Our target is the GST N-terminal domain of the transcriptional regulator URE2 from Saccharomyces cerevisiae.

Target sequence: EGYTLFSHRSAPNGFKVAIVLSELGFHYNTIFLDFNLGEHRAPEFVSVNPNARVPALIDHGMDNLSIWESGAILLHLVNKYYKET

Starting minibinder: SRKDEIARKLVRILLRLAETDEKMQGTPKAALRSFAEIAVIVFGILAKVFGNPARLNYVRSLLEKFAEKGITPKEFLKRVFKKFGLTEYDPNN

Co-folded model of the target and the binder:
């Protein structure tokens, strides 16, 4: 249930996904990856997004479906909202 | 109505995304280019909700025109909202 957003503290696209989650009333937590420590390239994140980029999202309500690219994430969330309301 | 509820949410999303890019990008051109990546998708959804696919073509064309003029994402949105009759959903209006 809910979402996990992987982001970076300075990344505009991560903040934009958080805005969409909030405005649509979805519950989520954010994991900030430290790019200086290479956390975006760590195996545990590459398993979520093989392109090693943020933002990335896990939809816990859909069997931990992982989604990446801000546009794809946006489409997923708005379609979910449209379907549920 | 359901269409109004969705439109209100999407307009608020567009306004907040525009503000984010204006704050985080160094110039209006950079802000509009960054904003355009997501804006096209949101307006595609709006076009689908209202059954008016021509709206997306207008948005794409206007983004291309404005990219050279230093128009900010918020200024872009004011023009598009007026064109599409969406100003009623703007909480600042």
């Amino acid at each position: 249930e809910g979402y996990t957003l992987f982001s970076h503290r300075s990344a505009p696209n991560g903040f934009k996904v958080a805005i969409v989650l909030s405005e649509l009333g979805f519950h989520y937590n954010t994991i900030f990856l430290d790019f200086n420590l290479g956390e975006h390239r760590a195996p545990e994140f590459v398993s979520v997004n093989p392109n090693a980029r943020v933002p990335a999202l896990i939809d816990h309500g859909m069997d931990n479906l992982s989604i990446w690219e801000s546009g794809a994430i946006l489409l997923h969330l708005v379609n979910k909202y449209y379907k549920e309301t | 109505s359901r269409k109004d509820e969705i439109a209100r949410k999407l307009v608020r999303i567009l306004l907040r995304l525009a503000e984010t890019d204006e704050k985080m990008q160094g110039t209006p051109k950079a802000a509009l280019r960054s904003f355009a990546e997501i804006a096209v998708i949101v307006f595609g959804i709006l076009a689908k909700v209202f059954g008016n696919p021509a709206r997306l073509n207008y948005v794409r064309s206007l983004l291309e025109k404005f990219a050279e003029k230093g128009i900010t994402p918020k200024e872009f949105l004011k023009r598009v909202f007026k064109k599409f009759g969406l100003t009623e959903y703007d909480p600042n209006n």

Nothing here is measured in a lab: every structure and every outcome is a computer prediction.

## Mutant 1

We begin with D21Q+F35E, which is expected to hurt badly. In the starting design, our template for now, Asp21 on binder helix 1 forms a salt bridge with target Lys16, while Phe35 on helix 2 only grazes that lysine. The mutant cannot be placed on the target with confidence. Losing the charge pair is a plausible cause, but we cannot separate it from the loss of the aromatic ring.

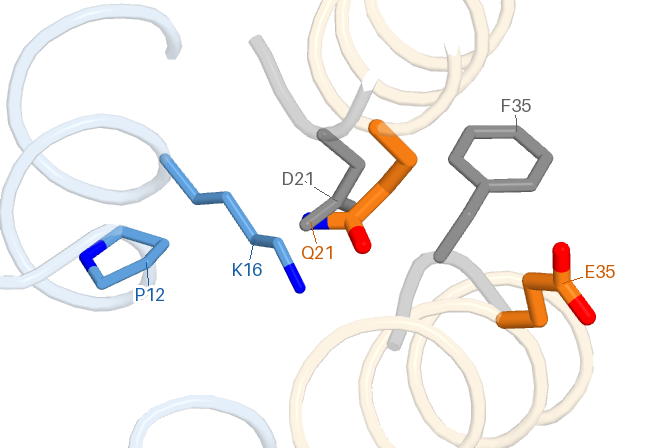
Here is D21Q+F35E near target Pro12 and Lys16, with old side chains in gray, new ones in orange and target residues in blue. The close-ups each come from a single predicted structure, whose polar contacts are dashed; the description keeps to bonds found in a majority of the models.

## Mutant 2

K9N+I41L should make little difference, so the template stays. On helix 1, Asn9 gives up the lysine's hydrogen bond to the backbone of target Glu23 but makes one to target Tyr81. On helix 2, Leu41 still meets target Gly71 while letting go of Leu74 and Leu75. New contacts from binder Ile6 and Thr20 may offset the losses.

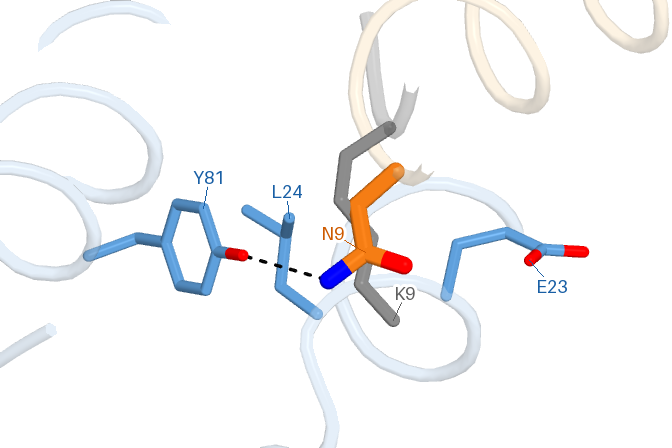
We see K9N beside target Glu23, Leu24 and Tyr81.

## Mutant 3

L17I+I41V is expected to help, and it becomes the template. Ile17 on binder helix 1 rests against target Lys16 and Ile19, as leucine did. The smaller Val41 keeps target Leu74 and Leu75 but leaves Gly71, and binder Ile38 slips off Lys16. Perhaps these side chains fit more comfortably, though the contacts don't explain the gain.

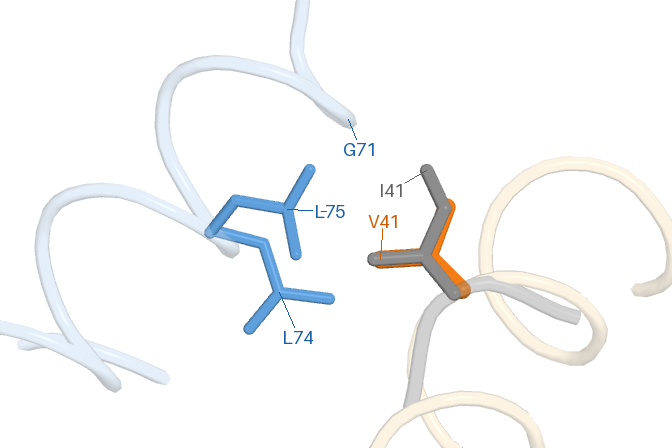
This is I41V with target Gly71, Leu74 and Leu75.

## Mutant 4

With I17S+T20F+T87E, we expect the change to hurt, and we keep the template. Small, polar Ser17 hardly reaches target Lys16 and Ile19, which probably costs hydrophobic packing. Nearby, Phe20 settles against target Pro12 and Phe15, but binder Met24 loses Pro12. Position 87, in a binder loop, has no lasting target contact either way.

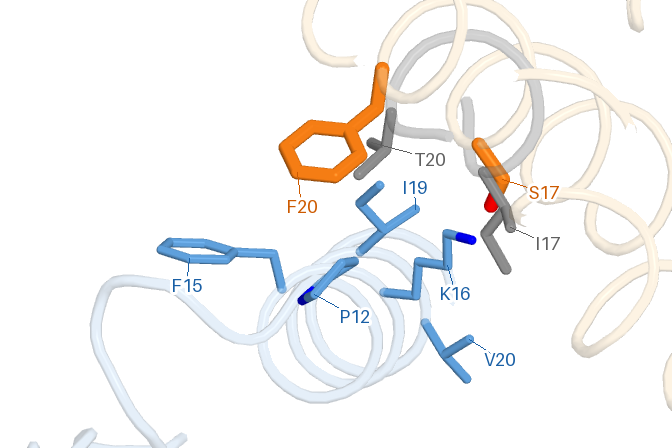
T20F+I17S appears with target Pro12, Phe15, Lys16 and Ile19.

## Mutant 5

Next comes V42M+I45M on helix 2, expected to help slightly. Where Val42 only brushed target Leu74, Met42 reaches Val78. Met45 keeps target Val78 and trades Leu75 for Asn79 and Tyr82. Long, flexible methionines may follow this target helix better than short, branched side chains. Binder Glu37 also gains a hydrogen bond to target Ser70. We carry both mutations forward.

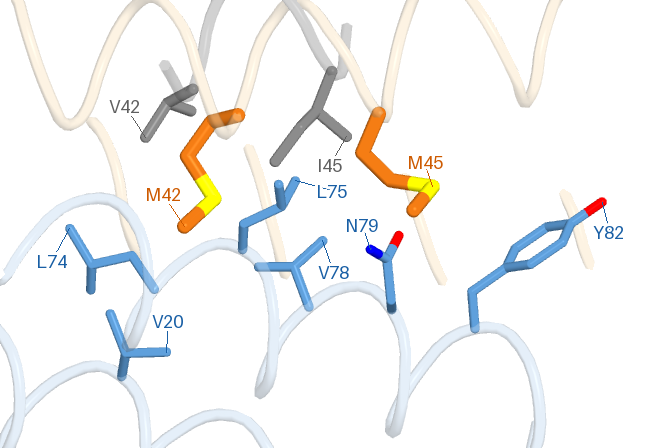
Here I45M+V42M is drawn with target Leu74, Leu75, Val78, Asn79 and Tyr82.

## Mutant 6

R2L+S34Y is expected to hurt, so we leave it behind. Arg2, at the start of binder helix 1, hydrogen-bonds to the backbone of target Tyr82 and Thr85, whereas leucine merely leans on Thr85. On helix 2, Tyr34 reaches target Pro12 and keeps its backbone bond to Lys16, but the serine's side-chain bond is gone. Lost hydrogen bonds at either site could be responsible.

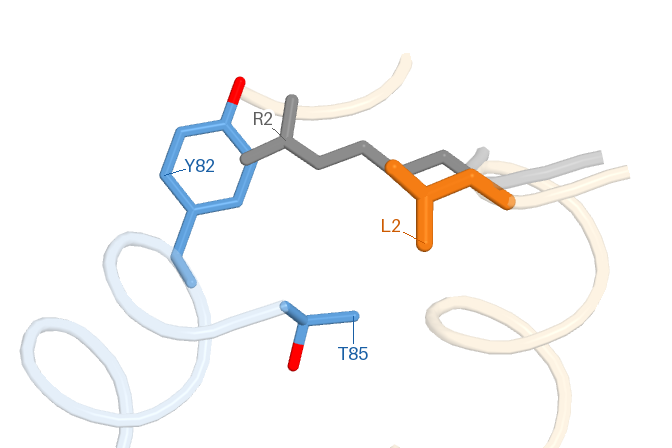
We look at R2L next to target Tyr82 and Thr85.

## Mutant 7

We expect no real effect from M24L+A30E, and the template stands. Met24 on binder helix 1 lies against target Pro12 and Phe15, which leucine only skims. Position 30 on helix 2 makes no consistent target contact before or after. The methionine's packing may therefore contribute little.

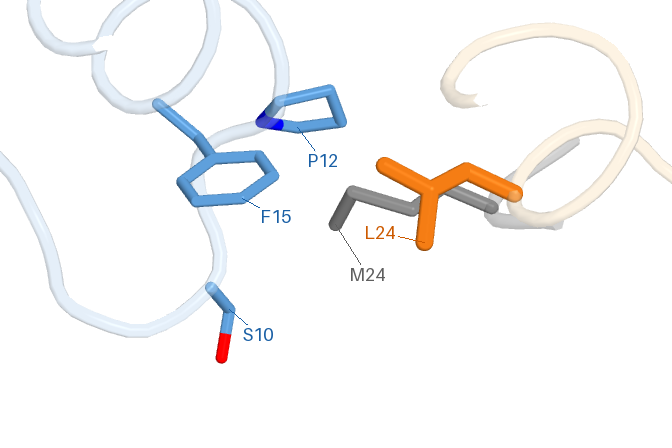
M24L is shown with target Ser10, Pro12 and Phe15.

## Mutant 8

I6Y+I13R+M24W, all on helix 1, is expected to hurt severely and is set aside. In the template, Ile6 nestles against target Tyr81, Tyr82 and Thr85, Ile13 against Val20, Glu23 and Leu24, and Met24 against Pro12 and Phe15. The mutant's placement is too uncertain to read contacts from. Extra bulk, or a charge in the largely greasy site around position 13, could be the trouble.

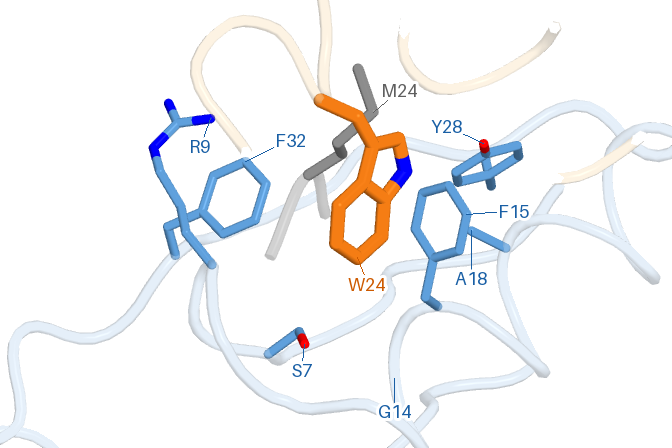
With the old binder laid onto the new pose, M24W appears near target Arg9, Phe15, Tyr28 and Phe32.

## Mutant 9

For I13Y+T20V+E37Q, the prediction is that it hurts a great deal, so the template holds. Binder Tyr13 keeps target Val20 but swaps Glu23 and Leu24 for Ile19 and Leu74, suggesting that the ring doesn't fit where isoleucine did. Val20 of the binder, like the threonine before it, makes only glancing contact. On helix 2, Gln37 loses the glutamate's hydrogen bonds to target Ser70 and Gly71.

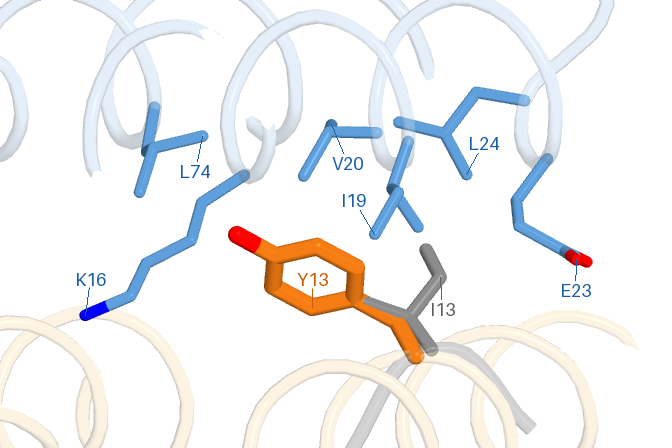
This view places I13Y among target Ile19, Val20, Glu23, Leu24 and Leu74.

## Mutant 10

I17L+K69A is expected to be neutral, and we don't adopt it. Restoring binder Leu17 preserves the contacts with target Lys16 and Ile19, and position 69 on helix 3 has no regular partner on the target. Since the two isomers look interchangeable here, the earlier gain from L17I+I41V may owe more to the valine.

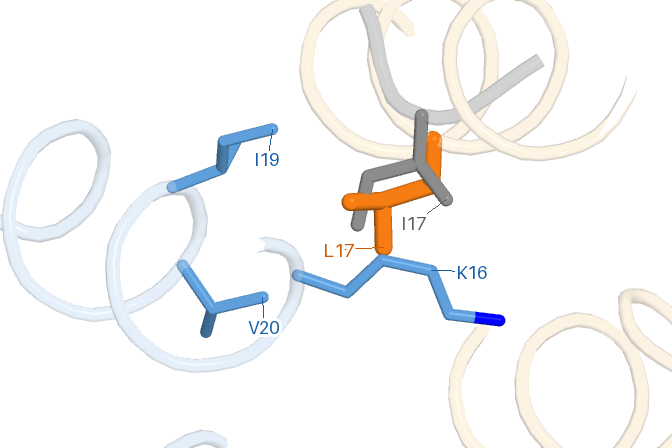
Here is I17L beside target Lys16, Ile19 and Val20.

## Mutant 11

M24V+V80A should neither help nor hurt, leaving the template as it is. Binder Val24 no longer holds target Pro12 or Phe15, and position 80 on helix 4 stays out of the interface. Again Met24 seems dispensable, although new contacts along helix 2 may compensate.

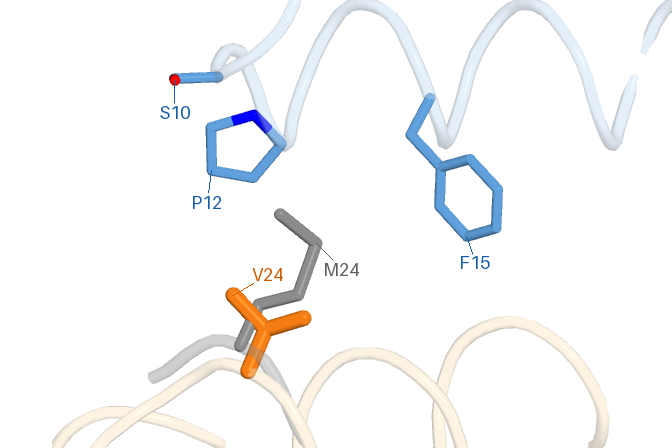
We see M24V with target Ser10, Pro12 and Phe15.

## Mutant 12

We expect I6A+D21L to hurt greatly, and neither mutation is kept. Ile6 spanned target Tyr81, Tyr82 and Thr85, but alanine scarcely reaches Tyr82. Leu21 touches target Ile19 and cannot form the salt bridge with Lys16. Binder Arg2 loses its hydrogen bonds too, so helix 1 appears to be loosened at both ends.

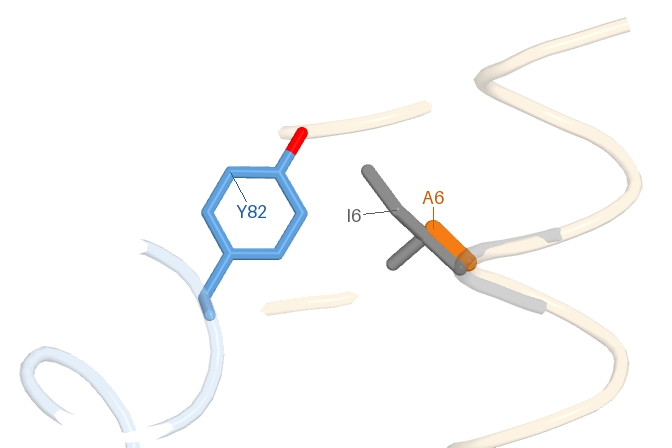
I6A is drawn near target Tyr82, with the old binder laid onto the new pose.

## Mutant 13

Little change is expected from R2Q+E37Q, so we stay with the template. Gln2 loses target Tyr82 but, unlike leucine, still hydrogen-bonds to the backbone of Thr85. Gln37 reproduces the glutamate's bonds to target Ser70 and Gly71. Neither position seems to need a charge, which also makes E37Q alone an unlikely explanation for mutant 9.

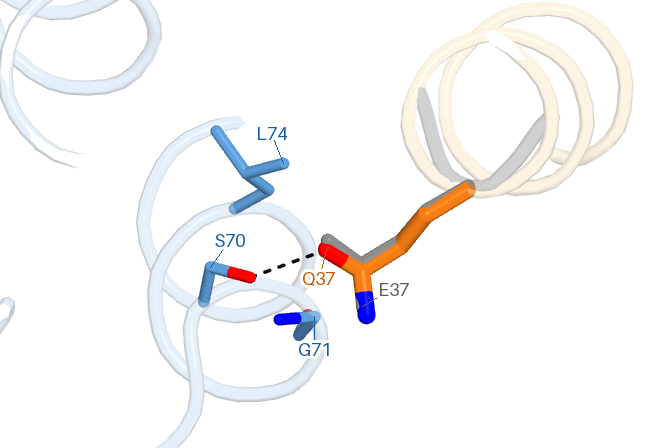
This is E37Q beside target Ser70, Gly71 and Leu74.

## Mutant 14

E5R+I38A+L63I is expected to help, and all three mutations enter the template. Position 5 on helix 1 just grazes target Tyr81 either way, and position 63 on helix 3 has no stable target contact. On helix 2, Ala38 largely withdraws from target Leu74, while binder Val41 regains Leu75. Less bulk might let that helix settle, but we cannot credit any one mutation.

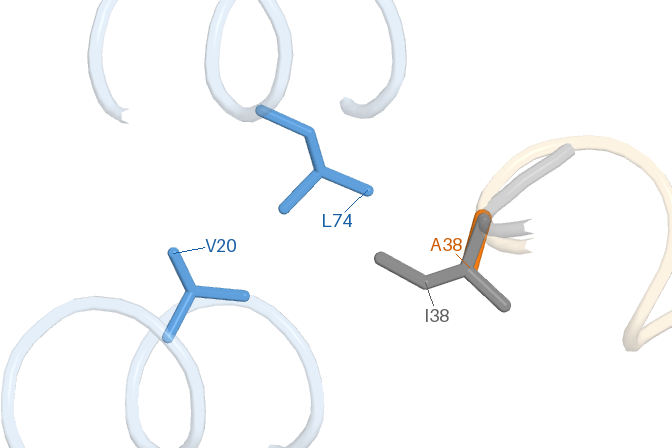
I38A appears with target Val20 and Leu74.

## Mutant 15

Now take R12H+F35W, which is expected to hurt and is not kept. On binder helix 1, His12 offers target Glu23 a hydrogen bond in place of arginine's salt bridge, and binder Ile13 loses target Val20. Trp35, like phenylalanine, only brushes target Lys16. Histidine is mostly uncharged, so weaker charge pairing is a reasonable guess, though the larger ring may matter too.

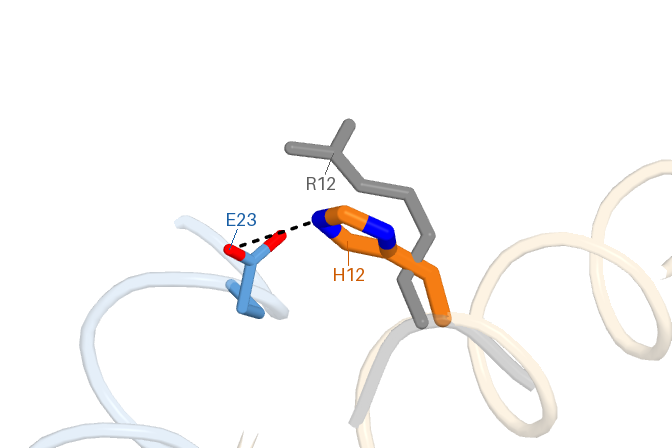
Here we have R12H next to target Glu23.

## Mutant 16

K9W+V41Y is expected to hurt substantially, and the template is unchanged. Trp9 gains a hydrogen bond to target Tyr81 but loses the one to the Glu23 backbone. Tyr41 keeps target Leu74 and Leu75 while exchanging Val78 for Gly71. Meanwhile, binder Ile6 comes away from target Tyr81, Tyr82 and Thr85, as though one or both rings prop the interface open.

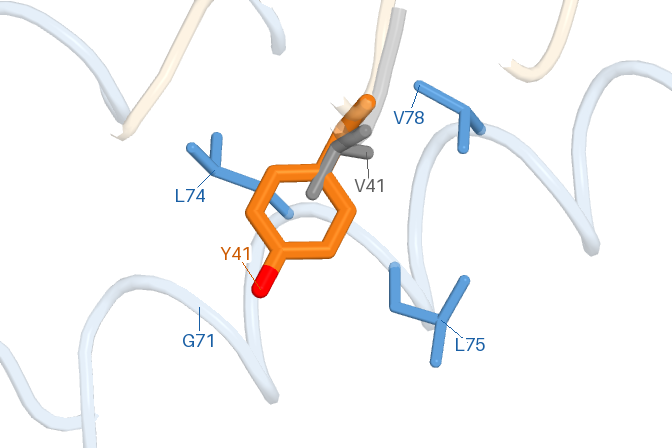
V41Y is shown with target Gly71, Leu74, Leu75 and Val78.

## What this target wants

The best of the series is mutant 14, which carries E5R+L17I+I38A+I41V+V42M+I45M+L63I. Together these mutations are expected to help greatly relative to the start, and the interface is predicted with confidence.

Its sequence: SRKDRIARKLVRILLRIAETDEKMQGTPKAALRSFAEAAVVMFGMLAKVFGNPARLNYVRSLIEKFAEKGITPKEFLKRVFKKFGLTEYDPNN

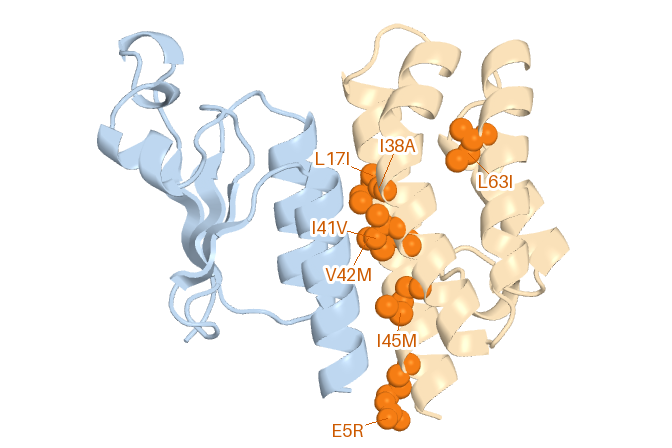
The whole final complex shows the target in pale blue, the binder in pale orange and the side chains that differ from the start as orange spheres.

On binder helix 1, the predictions favor medium-sized aliphatic side chains: Ile6 against target Tyr81 and Tyr82, Ile13 against Val20 and Leu24, and isoleucine or leucine at 17 against Lys16 and Ile19. Around these they favor complementary charges, with binder Arg12 facing target Glu23 alongside the untested Arg16, and binder Asp21 facing target Lys16. Position 2 seems to want a hydrogen-bond donor, while 24 tolerates smaller side chains.

On helix 2, they favor compact Ala38 and Val41 near target Leu74, and methionines at 42 and 45 reaching target Val78. Hydrogen bonds come from binder Ser34 to target Lys16, and from glutamate or glutamine at 37 to target Ser70 and Gly71.

They disfavor large rings at binder positions 6, 13 and 41, shrinking 6 or 17, and removing the salt bridges. Because every mutant combines mutations, each of these preferences remains an inference.